# Shaping an antibody interface against NusB

A phenylalanine at the end of a helix offers a broad, nonpolar face to any binder of this site on NusB, a transcription antitermination protein, here from a Rhodospirillaceae bacterium. The binder is an antibody Fv. All structures and affinities below are predictions, with no measurements behind them.

Target: MTQQNEKATGGSFAAKRLTRLVAVQALYQASYDEEDLGTILKRCLSESDAILNDEESGGERIGEKPDAQLLSQITQGVTQHRAALEEILAGALSEKFSAGRMEILLKTILLAGVFELHHHAEIPAGVIISDYVDVTHAFFNTKEPGLVNAVLDRLAKALRS

Starting Fv: VH: EVQLVESGGGLVKPGGSLKLSCAASGFGNFLTLISWVRQTPEKRLEWVATIMLLIDNKYYPDSVKGRFTISRDNAKNSLYLQMSSLRSEDTAMYYCARLLLLGGGNYFFYYWGQGTSVTVSS VL: EIVLTQSPALMAASPGEKVTITCSVSLSVDRLRLFWYQQKSETSPKPWIYGTSNLASGVPVRFSGSGSGTSYSLTISSMEAEDAATYYCQQGTVDTYTFGGGTKLEIK

The predicted pose of the binder on its target:
């Protein structure tokens, strides 16, 4: 994979990675919460801003704000196309996900990745895959980042050919 | 504002148990990891436990795995470190710290409490 | 297991002197996951440098960080008395965090 270190410290690219992380956590919470998705998104944005903006403790903002448009596109898009995305993902996997929180989170990462590969054709597949592998590292450190990379790479070849 | 206040330290004999508390407020479950980090008398910093609040995942180094358990009580905004089978090498100042997420997997020990002292000796 | 080895363990510097503290990592790590902390006597560690080279809030610009792979450093361009402290490097992922042994920096 092409080195993306300069993008992780740069403006809009770092914002896109954070946005994808926020989207995944919001979609995960929506799996367990009876609250409206809009309410969940507002809470996730508020909490992510508080984590990154340390003004109350005398600090400065570390990193960039999430891209609200991209966040809405991913979360609403995954929700709207869920059945189709699950079918695409199931075809790429030999095993079903369990009801465990860790398995549901991993599935959510994959669904968001598949959605963008399919619906955000203007974004290079390598960028999407790299960002969701990075998001996976926020939660997992063993086999899951490699699994996400392999599954999304396989699906990119199928969806973008 | 983020607040982290440790308590529950003290003197305990080898083989004993002790439960540390961290009163933790000013944040929700989203993007939140909280850790216990100890500093030995030799001034070495050692990570001891981490809990990811969103999915309740818990992580430990091999040195304490099976002996220490991190947990939380959402009703009390408190985190705990239950320590058992204590050894002399567990003697340290124990800090509660909240990690700041800077990107995927980039967790920075940004907020630290004042620490609570644990001494394990005969 | 990843081991961080700091060098030197102890040093002293005169005011105005350039100081360099090194952190050697047993396996190559992502430079975005390499951090530094400053600790003064009787206080908890303070965030100092994140992602190898970015200064935490309130850190004087005379501090800088650099490195990649297995070799990282913290540099003070011109030593000041208030910089006397112990400095720790740290790396980690979501499930494993490792600190260096520390470098105690004293003022001459």

Numbering runs sequentially along each chain. The phenylalanine, target F139, initially meets heavy M52 and L54. Each round modifies the incumbent, the best design so far.

## Round 1

Heavy L101V and light T93Q decrease predicted affinity. Heavy L101 only grazes target L21 and L52, and the shorter valine makes no steady contact. Light Q93 hydrogen-bonds to target N141 just as threonine does, so the longer side chain adds no new partner. The starting design stays.

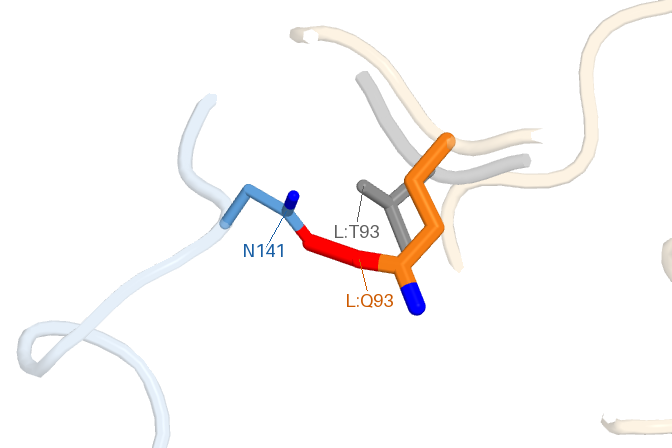
Light T93Q beside target N141, with the old side chain gray, the new one orange and target residues blue. Each close-up shows one of several predicted models, with close polar atoms joined by dashes; the text counts only contacts that most of the models share.

## Round 2

With heavy N29S/F30I/L102F, predicted affinity decreases. Heavy F30 lies against target V22, Q25, E47 and S48; isoleucine keeps Q25 and E47 and adds C44, but loses the backbone hydrogen bond to E47. Heavy S29 makes only glancing contacts, and heavy F102 still meets target I62. The pose shifts, breaking heavy G104's bond to target D134, so no single replacement can be blamed.

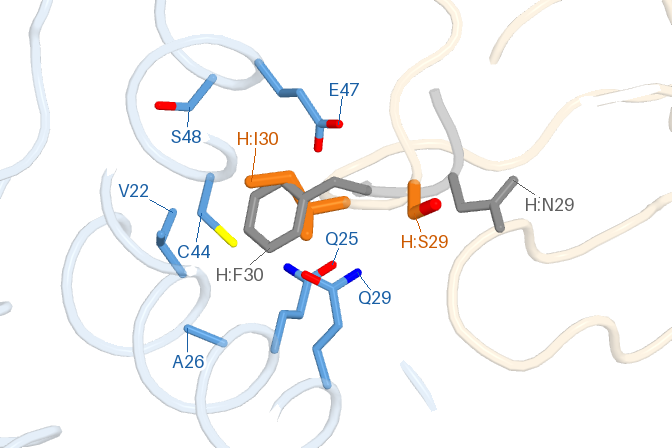
Heavy F30I and N29S near target V22, Q25, C44 and E47.

## Round 3

Heavy N29R/G104L lowers predicted affinity. The arginine merely brushes target Q29, D33 and E47. In CDR-H3, leucine gains packing against target R17, L21, D134 and V135 but forfeits glycine's backbone hydrogen bond to D134. The pose moves, suggesting that the extra bulk may displace the loop.

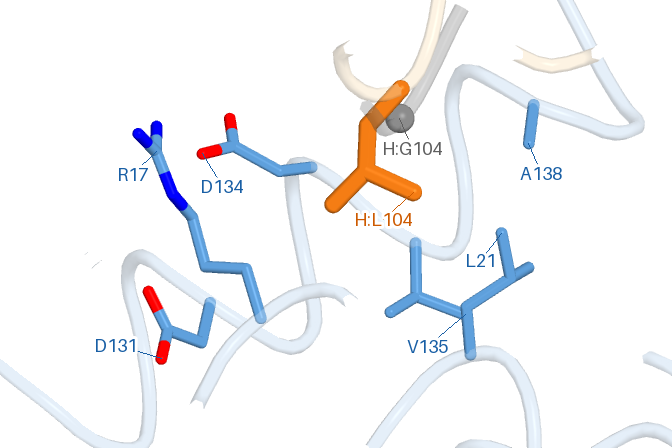
Heavy G104L among target R17, L21, D134 and V135.

## Round 4

Predicted affinity falls with heavy N29Y/Y110F. Tyrosine, like asparagine, scarcely reaches target E47, while heavy F110 preserves the ring contact with target I62. Heavy E1 loses its bond to target E56, and heavy F30 leaves target S48, but the replaced residues' own contacts do not explain the decrease.

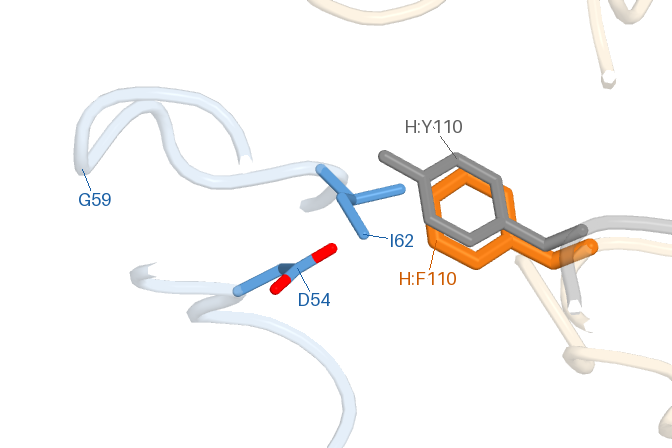
Heavy Y110F near target D54, G59 and I62.

## Round 5

Heavy Y110Q with light V94P decreases predicted affinity sharply, and the complex cannot be modelled reliably. In the incumbent, heavy Y110 rests on target I62 and light V94 on target A138 and F140. Glutamine removes an aromatic face and proline constrains the CDR-L3 backbone; either could be responsible.

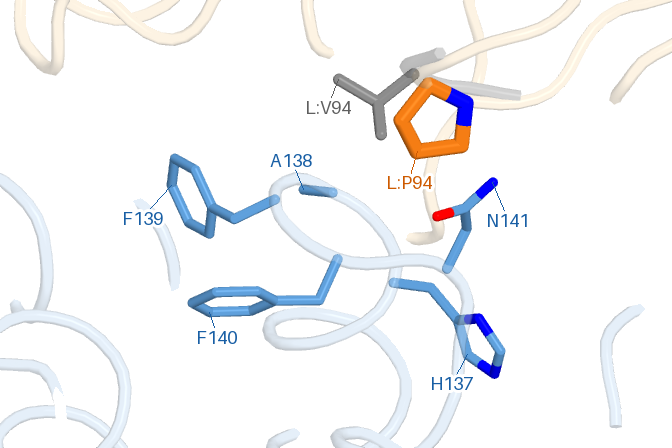
Light V94P beside target A138, F139, F140 and N141.

## Round 6

Heavy N29T/L54I/L101V with light R31S brings a large decrease in predicted affinity, leaving the pose uncertain. Of these positions, only heavy L54 is well engaged, against target Q25, Y28, Q29 and F139. Isoleucine branches closer to the backbone and may fit poorly there, though it is not tested alone.

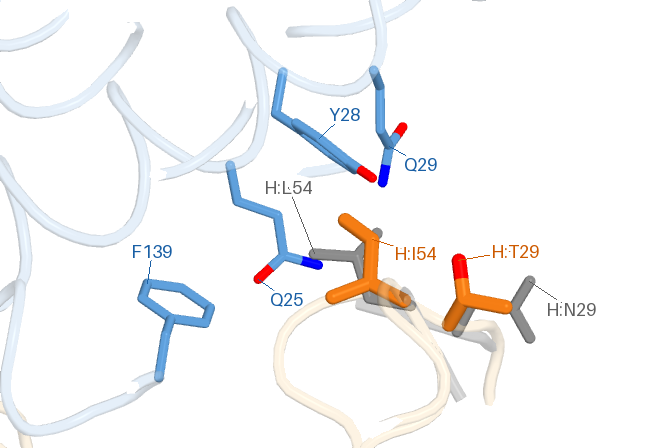
Heavy L54I and N29T with target Q25, Y28, Q29 and F139.

## Round 7

Under heavy L31F/I55V/L100G/L101I, predicted affinity drops steeply, and no dependable pose emerges. Phenylalanine might crowd heavy L31's place against target L21, while valine shortens heavy I55's reach toward target Y28 and L105. Heavy L100 and L101 contact the target only lightly, but glycine could loosen their loop. The starting design remains the incumbent.

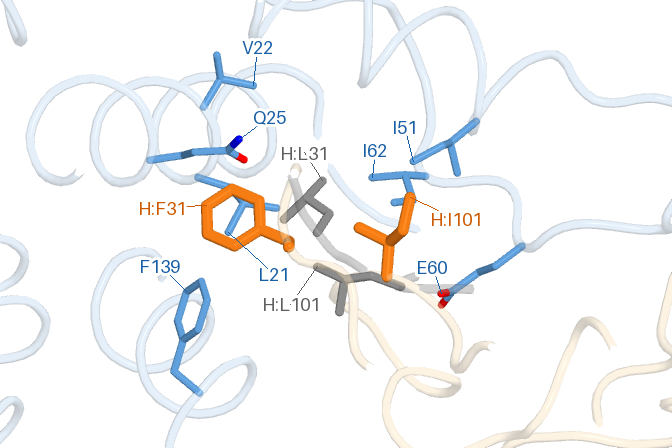
Heavy L31F and L101I near target L21, V22, Q25 and F139.

## Round 8

Heavy N29S/L101Y/Y110F increases predicted affinity. Heavy S29 hydrogen-bonds to target Q29, heavy Y101 turns a marginal position into one that packs against target A138, and heavy F110 moves from target I62 to E56. N29S and Y110F each appear in earlier losing combinations, making the tyrosine a plausible, unproven source of the gain. All three replacements carry forward.

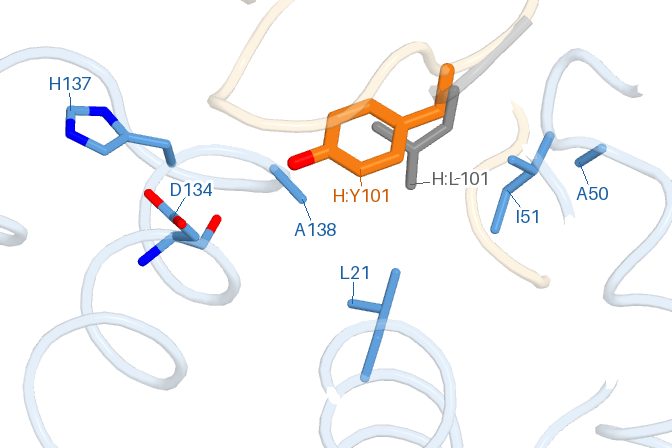
Heavy L101Y near target L21, D134, H137 and A138.

## Round 9

Predicted affinity decreases greatly with heavy D56G/L100Y. Glycine gives up a faint contact with target R101. Tyrosine, where leucine has no steady partner, packs against target I51 and S57 and hydrogen-bonds to S57. These gains do not account for the outcome: added contacts need not improve a design.

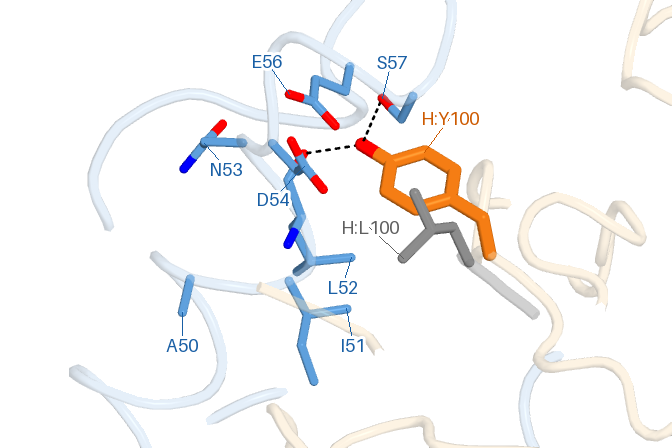
Heavy L100Y beside target I51 and S57.

## Round 10

Heavy I55F/L102F raises predicted affinity. At heavy 55, the ring keeps target Y28 and L105 and trades R101 for M102 and F139, a suitably nonpolar setting. Heavy F102 has no steady contact. Elsewhere, heavy L31 gains a backbone hydrogen bond to target Q25 and light R31 meets target H137, so the benefit may be distributed. This variant becomes the incumbent.

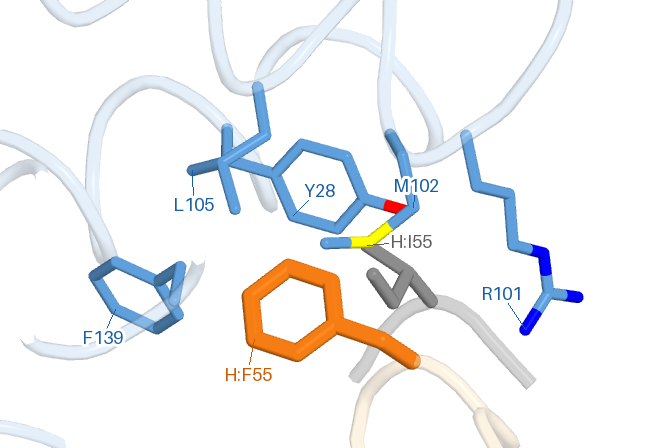
Heavy I55F among target Y28, R101, M102, L105 and F139.

## Round 11

Heavy S29F/F108L/F110Q with light R33P sends predicted affinity far lower, without a trustworthy pose. Heavy S29 now bonds to target E47 through both backbone and hydroxyl, and phenylalanine lacks that hydroxyl. The replacements also remove the rings of heavy F108, on target I62, and heavy F110, on target D54 and E60. Light R33 hardly contacts the target, though proline could distort its loop.

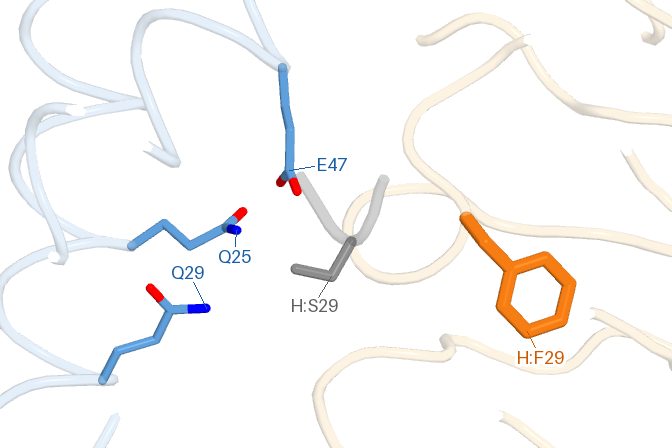
Heavy S29F, laid onto the incumbent's pose, near target Q25, Q29 and E47.

## Round 12

Heavy G28F/Y101F causes a steep decrease in predicted affinity, and the binder's placement becomes uncertain. In the incumbent, heavy Y101 packs against target A138 and hydrogen-bonds to the side chain and backbone of target D134. Phenylalanine keeps the ring but lacks the bonding hydroxyl. That is a plausible cause, although a bulky residue at heavy G28, near target E47, could also disrupt CDR-H1.

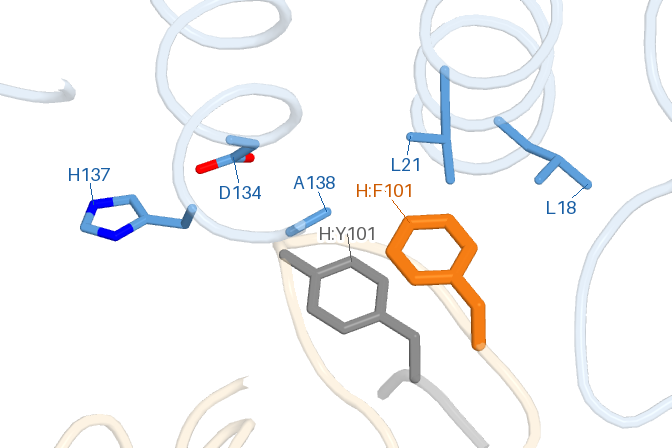
Heavy Y101F near target D134, H137 and A138.

## Round 13

With heavy F30I/M52L/F55I/F108L, predicted affinity increases. Heavy I30 retains only target V22 from phenylalanine's broad footprint, and heavy L108 releases target I62. Heavy L52 keeps methionine's contact with target F139, while the restored heavy I55 meets target Y28, R101 and L105.

The pose shifts, bringing heavy L31 onto target A138 and heavy L54 onto target L105 and F139. Smaller side chains may let these leucines settle, though F30I also appears in the losing round 2, so context seems to matter. All four replacements are kept.

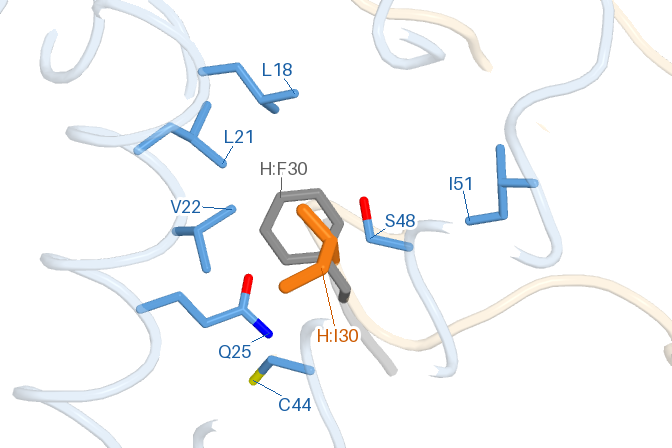
Heavy F30I near target L21, V22, Q25 and I51.

## Round 14

Heavy Y107R and light Y50R decrease predicted affinity markedly, and the model settles on no reliable pose. Heavy Y107 packs against target A138 and hydrogen-bonds to its backbone, a pairing that flexible, charged arginine may not reproduce. Light Y50, a framework residue, has no steady target contact, but its replacement could act indirectly.

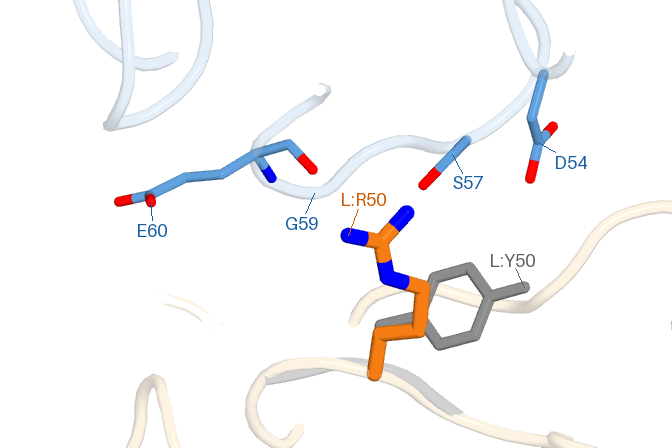
Light Y50R, laid onto the incumbent's pose, near target D54, S57, G59 and E60.

## What the target asks of a binder

The best design comes from round 13, with a confidently modelled interface and far higher predicted affinity than the start. It carries heavy N29S/F30I/M52L/L101Y/L102F/F108L/Y110F.

Final Fv: VH: EVQLVESGGGLVKPGGSLKLSCAASGFGSILTLISWVRQTPEKRLEWVATILLLIDNKYYPDSVKGRFTISRDNAKNSLYLQMSSLRSEDTAMYYCARLLYFGGGNYLFFYWGQGTSVTVSS VL: EIVLTQSPALMAASPGEKVTITCSVSLSVDRLRLFWYQQKSETSPKPWIYGTSNLASGVPVRFSGSGSGTSYSLTISSMEAEDAATYYCQQGTVDTYTFGGGTKLEIK

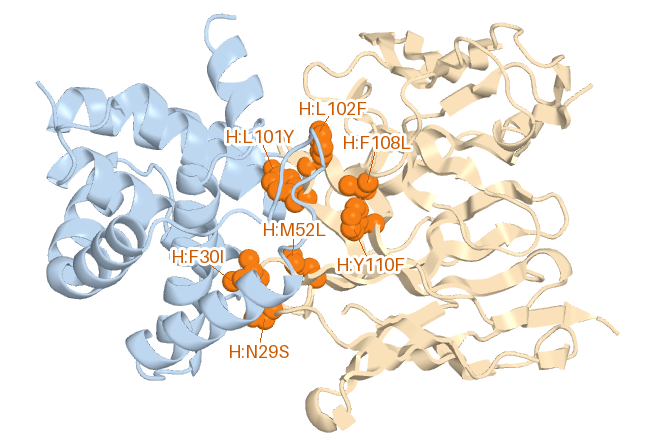
The final complex, with the target pale blue, the binder pale orange and side chains that differ from the start as orange spheres.

The predictions favor aliphatic side chains at heavy 30, 31, 52, 54 and 55, covering target L21, V22, Y28, L105 and F139. Polar contacts border this patch: a small serine at heavy 29 for target E47, tyrosines at heavy 101 and 107 for target D134 and A138, and glycine at heavy 104 for a backbone bond to D134. Light R31 engages target H137, light V94 covers target F139 and F140, and light T93 and D95 bond to target N141.

Since replacements are always combined, the cautions are tentative. The predictions disfavor bulk at heavy 29 or 104, loss of either tyrosine, glutamine at heavy 110, and proline at light 33 or 94.